Minibinder design against 2,5-diketo-D-gluconic acid reductase

The binder covers a patch of helices and neighbouring loops on the bacterial enzyme 2,5-diketo-D-gluconic acid reductase, where charged, polar and hydrophobic side chains lie close together. Every structure here is a computed model, and every gain, loss or tie is an estimate, not a measurement.

Target sequence: MPKIKLNNGVDMPLVGLGVYKMDTPAECEKAIITAIEAGYRHIDTATLYGNEKAVGRAIKNCGIPREELFITTKLWVHDATESKAPQAFARSLEDLGLDYLDLYLLHTPFNDIYGAWRALEKLYANGDVRAIGVSNFDPATLQNLILGNQVTPAVNQIELHPFYQQNQAVAFNRSQGVVTESWSSFARGKNDLFTNEILVKIAQTHNVSVAQVVLRWLVQQDIVVIPKSVTPERIYSNLDVFSFNLSAEEMQLIASLDQNHTLFNDRTDPQVVVNTFNRYPDECK

Starting binder, 63 residues: MKVYTAEEVLRATGPERERYIEQNRELRRRLRRRMPNPGDFFAFIDRYYAAGQDAELLAAALR

Each round makes one or more replacements in the reference, the best binder so far. The first reference is the starting design, which has no reliable modelled position on the target.

Round 1. E18Y and R25N replace two charged residues in binder helix 2, neither with assignable contacts. In this variant, the binder's predicted hold on the target is weaker. Its placement remains uncertain, so contacts offer no explanation, and the reference stands.

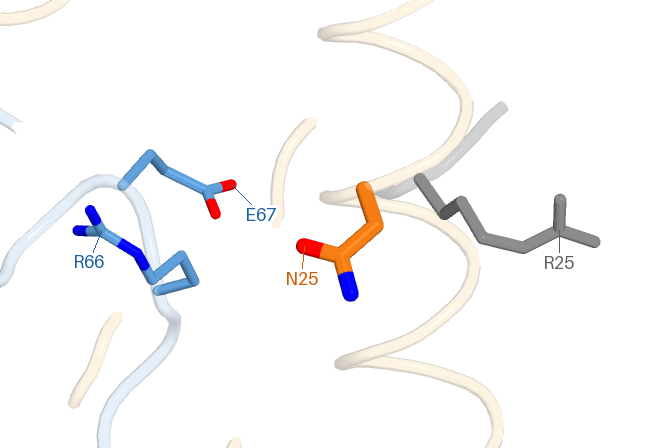
R25N near target Arg66 and Glu67, with the old binder laid onto the new pose, the old side chain gray, the new one orange and target residues blue. Only one of the repeated predictions is pictured each time, with dashes for its possible hydrogen bonds; some don't hold up in repeat predictions, and the text doesn't count them.

Round 2. L10F in helix 1 and P38L in helix 3 again change residues without assignable contacts. Under this variant, interaction with the target is predicted to be favoured, and it becomes the reference. The binder now settles into place, with its Phe10 against target Glu121, Ala125, Gln150 and Val151 and its Leu38 just grazing target Ala90. The broad ring plausibly supplies an anchor, though losing proline may also help helix 3.

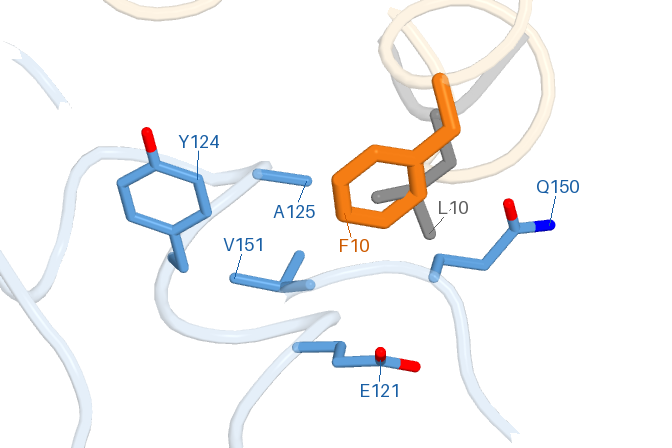
L10F beside target Glu121, Tyr124, Ala125, Gln150 and Val151.

Round 3. R28K changes a helix 2 arginine that rests against target Asn126 and forms a salt bridge with target Asp128. Following R28K, the modelled complex shows severely impaired binding, and the replacement is dropped. The binder can no longer be placed reliably. Lysine keeps the charge, so arginine's reach and flat, hydrogen-bonding tip probably matter.

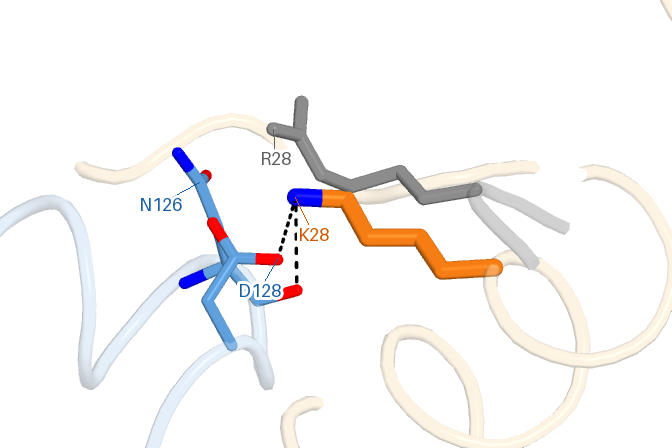
R28K beside target Asn126 and Asp128.

Round 4. F41Y adds a hydroxyl to a helix 3 ring that has no consistent target contact. With F41Y, predicted binding comes out far weaker than for the reference, which is retained. The docking becomes uncertain. Contacts do not explain this, though the hydroxyl might disturb the binder's own packing.

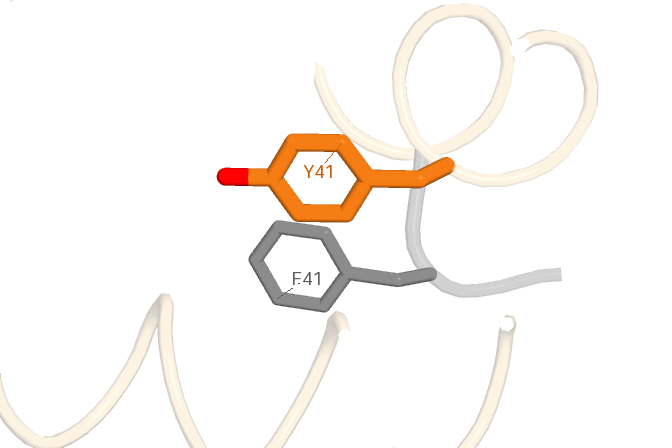
F41Y, with no target residue close enough to draw.

Round 5. R28N puts a short, neutral amide in place of the arginine touching target Asn126 and Asp128. It may render the binder less potent than the reference in predicted binding, and is not kept. Binder Asn28 hydrogen-bonds to the backbone of target Asn126, but the salt bridge is gone. Since neutral asparagine fares better than lysine, charge alone seems not to account for arginine's advantage.

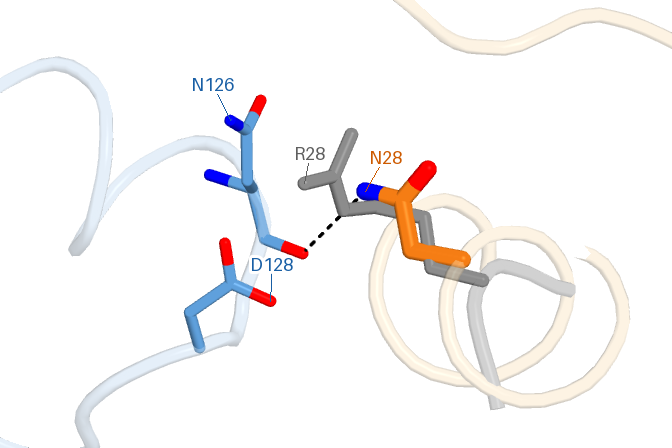
R28N beside target Asn126 and Asp128.

Round 6. Here A50E is examined, at a helix 3 position with no lasting target contact. Predicted binding is essentially unaffected by it, and the reference stays. The glutamate also finds no partner, which probably explains the tie.

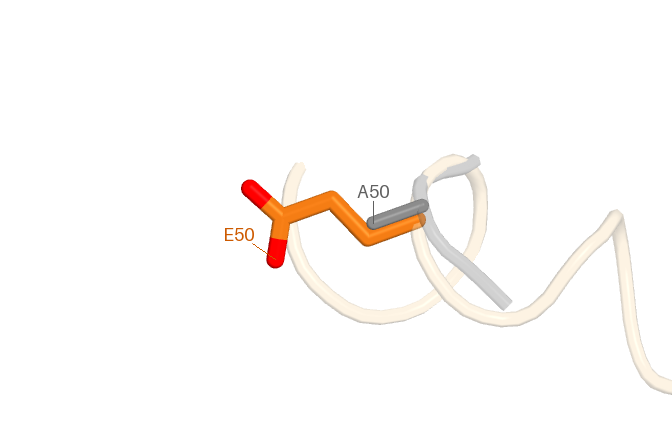
A50E, with no target residue within drawing range.

Round 7. N24L replaces a helix 2 asparagine that hydrogen-bonds to the backbone of target Ala125 and lies against target Asn126. In the N24L variant, the binder's computed hold is much weaker, so Asn24 stays. No dependable binding position remains. Leucine is similar in size but cannot make that hydrogen bond, which likely helps align the helix.

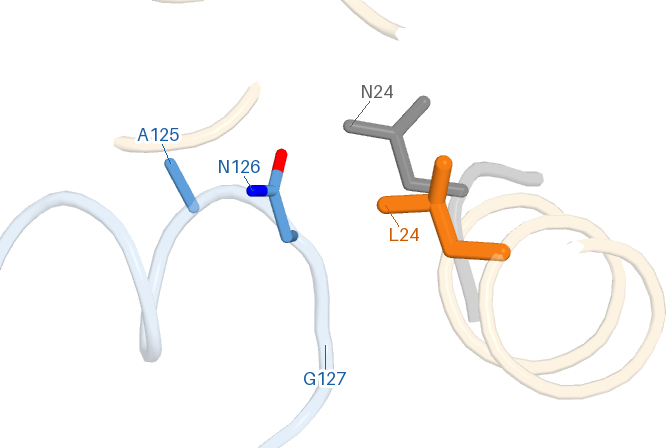
N24L beside target Ala125, Asn126 and Gly127.

Round 8. R25F, I45F and A55D come together. Binder Arg25 touches target Gly127, while Ile45 in helix 3 and Ala55 in helix 4 have no regular target contacts. Under this variant, interaction is expected to be favoured, and all three enter the reference. Binder Phe25 spreads across target Tyr100, Gly127 and Arg130, while Phe45 and Asp55 stay off the interface. Binder Glu22 gains a salt bridge to target Arg130, and binder Ile21 leaves target Ala125. An aromatic ring may suit this spot better than a positive charge beside the target's arginine, but no replacement is isolated.

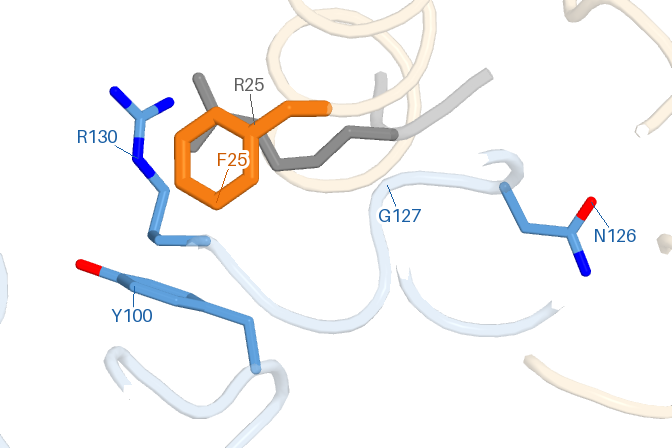
R25F beside target Tyr100, Asn126, Gly127 and Arg130.

Round 9. R29Q alters a helix 2 arginine lying against target Tyr100. Following R29Q, the complex shows impaired binding in the prediction, and the reference is unchanged. Glutamine still touches the tyrosine, so the contacts give no clear reason. Losing a positive charge near target Asp99 may be the cost.

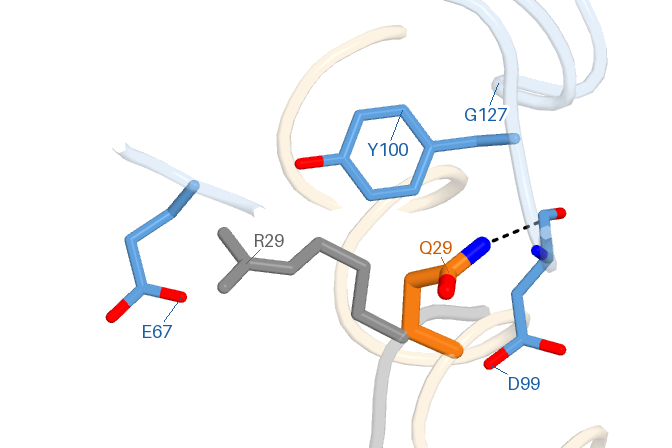
R29Q with target Glu67, Asp99, Tyr100 and Gly127.

Round 10. V3L enlarges a residue in the binder's opening loop that has no persistent target contact. With V3L, computed binding comes out stronger than for the reference, and it is carried forward. Leucine has no such contact either, but binder Phe41 now meets target Asp99. The benefit is probably indirect, perhaps a shift in how the helices sit.

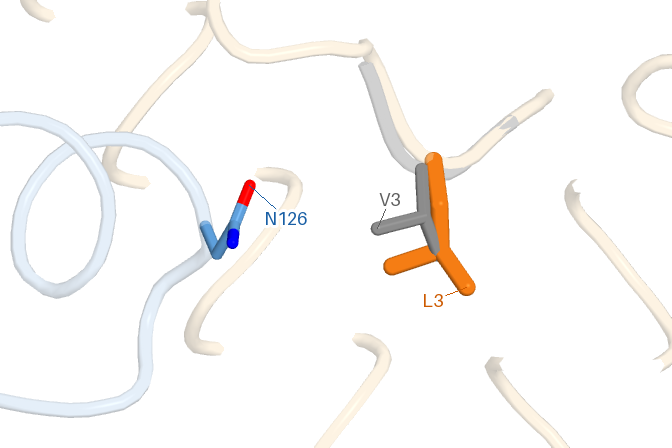
V3L near target Asn126.

Round 11. R17Q and L38T replace a helix 2 arginine hydrogen-bonded to target Gln150 and a leucine now resting on target Gly97 and Asp99. The pair may render the binder far less potent in predicted binding, and is discarded. Neither new residue holds a target contact. Binder Arg32 and Phe41 also release target Asp99, and binder Ala6 leaves target Lys122, although binder Arg29 gains a hydrogen bond to the backbone of target Gly127. Shorter side chains seem to loosen both ends of the interface, but their shares cannot be separated.

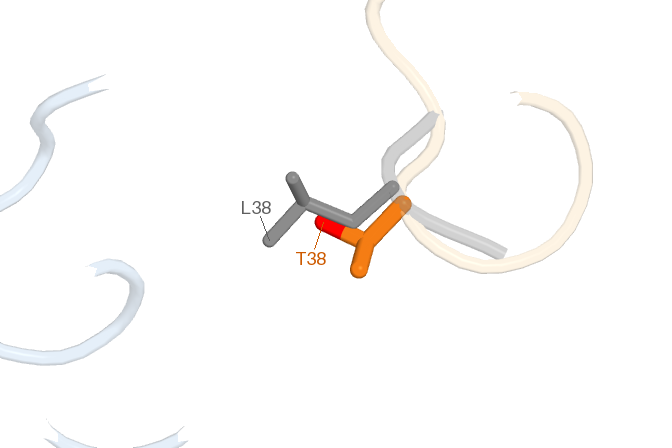
L38T, with the old binder laid onto the new pose and no target residue near enough to draw.

Round 12. Here F10I and N24H are examined. Binder Phe10 covers target Glu121, Ala125, Gln150 and Val151, while binder Asn24 engages target Ala125 and Asn126. Predicted binding is greatly diminished by the pair, and neither is kept. The model loses a definite placement. Isoleucine offers less surface than the ring and histidine may misalign the backbone hydrogen bond, so either could be responsible.

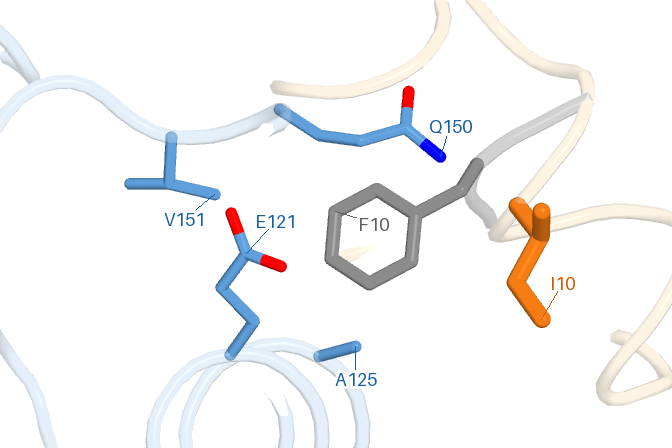
F10I with target Glu121, Ala125, Gln150 and Val151, the variant laid onto the earlier pose.

Round 13. F25R and L38F replace the ring on target Tyr100, Gly127 and Arg130 and the leucine on target Gly97 and Asp99. In this variant, the binder's modelled hold is far weaker, and the reference remains. The binder has no trustworthy position. Arginine may be repelled by target Arg130, or phenylalanine may fit the loop poorly.

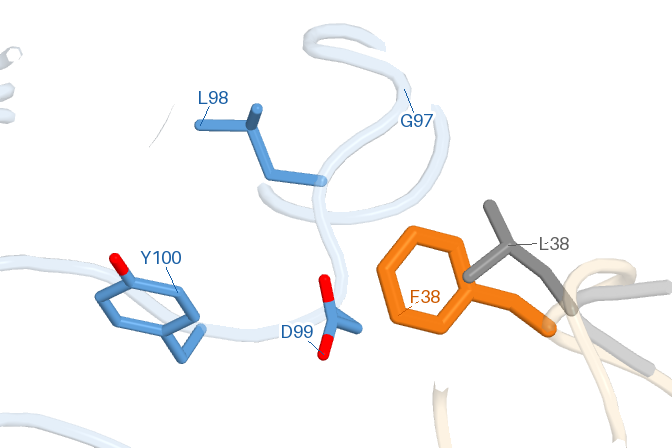
L38F with target Gly97, Leu98, Asp99 and Tyr100, the variant laid onto the earlier pose.

Round 14. F25R removes the same ring, this time with D55A at a position lacking regular target contacts. Under this variant, interaction is predicted to be strongly disfavoured, so both are rejected. Placement is again unreliable. The shared F25R is the natural suspect, although it is not tested alone and the round 2 design docks with both Arg25 and Ala55.

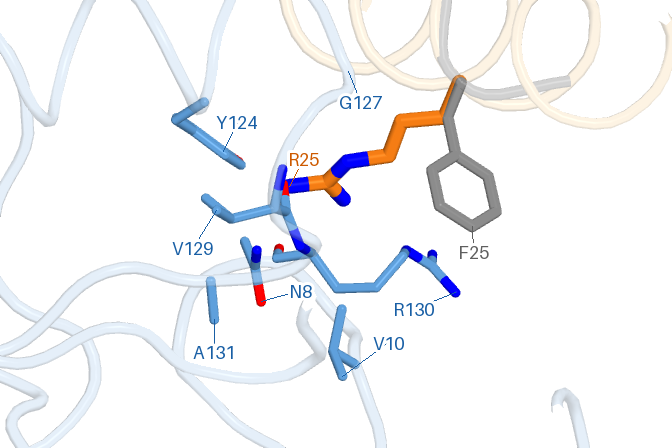
F25R with target Tyr124, Gly127 and Arg130 among its neighbours, the variant laid onto the earlier pose.

Round 15. F10L, E22W and L38W change the ring covering target Glu121, Ala125, Gln150 and Val151, the glutamate paired with target Arg130, and the leucine on target Gly97 and Asp99. Following these replacements, the computed complex shows impaired binding, and the reference holds. Binder Leu10 reaches only target Glu121 and Ala125, binder Trp22 finds no partner, and binder Arg17 loses target Gln150. Binder Trp38 lies on target Leu98 and Asp99, and binder Glu18 meets target Asn8, but these apparently fail to offset the losses.

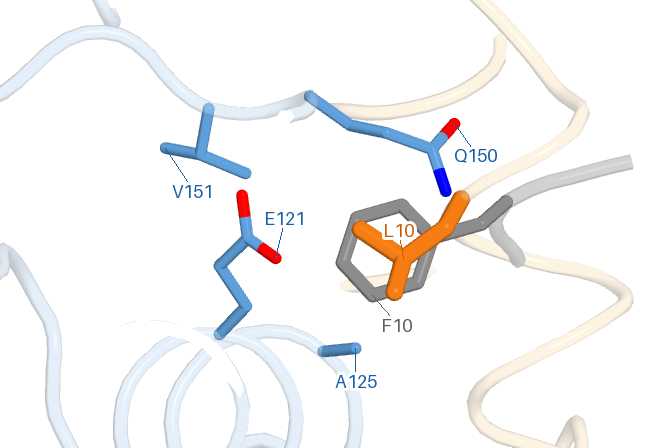
F10L beside target Glu121, Ala125, Gln150 and Val151.

Round 16. E18R reverses the charge of a helix 2 residue with no stable target contact in the reference. With E18R, predicted binding comes out stronger, and the variant becomes the reference. Binder Arg18 reaches target Asn8, binder Leu38 adds target Leu98, and binder Tyr49 meets target Asn126. Binder Arg28 gives up target Asn126, and binder Ala6 leaves target Lys122. The longer side chain may extend the interface, though the wider resettling could matter as much.

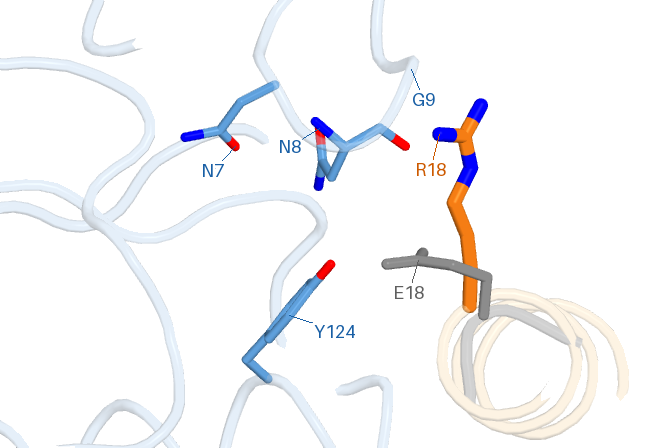
E18R beside target Asn7, Asn8, Gly9 and Tyr124.

The best design overall is the round 16 variant, carrying V3L, L10F, E18R, R25F, P38L, I45F and A55D. It has a confidently modelled interface and is predicted to bind far better than the start.

Final binder: MKLYTAEEVFRATGPERRRYIEQNFELRRRLRRRMPNLGDFFAFFDRYYAAGQDDELLAAALR

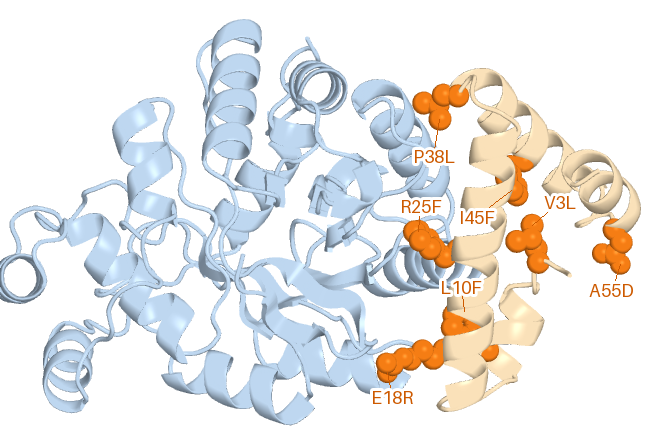
The final complex, with the target pale blue, the binder pale orange and side chains that differ from the start as orange spheres.

For this target, the predictions favour aromatic contacts joined by precisely placed polar ones, mostly from binder helix 2. Binder Phe10 covers the patch around target Ala125 and Val151, and binder Phe25 lies across target Tyr100, Gly127 and Arg130. Both rings, however, are tested only alongside other replacements.

Single replacements support a small amide at binder position 24, hydrogen-bonded to the backbone of target Ala125, and arginine at binder positions 18, 28 and 29. In the final model, these arginines respectively touch target Asn8, pair with target Asp128 and pair with target Asp99. Binder Arg32 also bridges to target Asp99, and binder Arg17 hydrogen-bonds to target Gln150. Helix 3 adds hydrophobic cover, with binder Leu38 and Phe41 on the loop around target Asp99 and binder Phe42 on target Leu93. Leucine is preferred at binder position 3, apparently indirectly.

The predictions argue against leucine at binder position 24, lysine or asparagine at 28, glutamine at 29 and tyrosine at 41. Less certainly, they discourage smaller side chains at 10, a return to arginine at 25, and shortening 17 and 38 together. Even conservative replacements can cost this binder its modelled place on the target.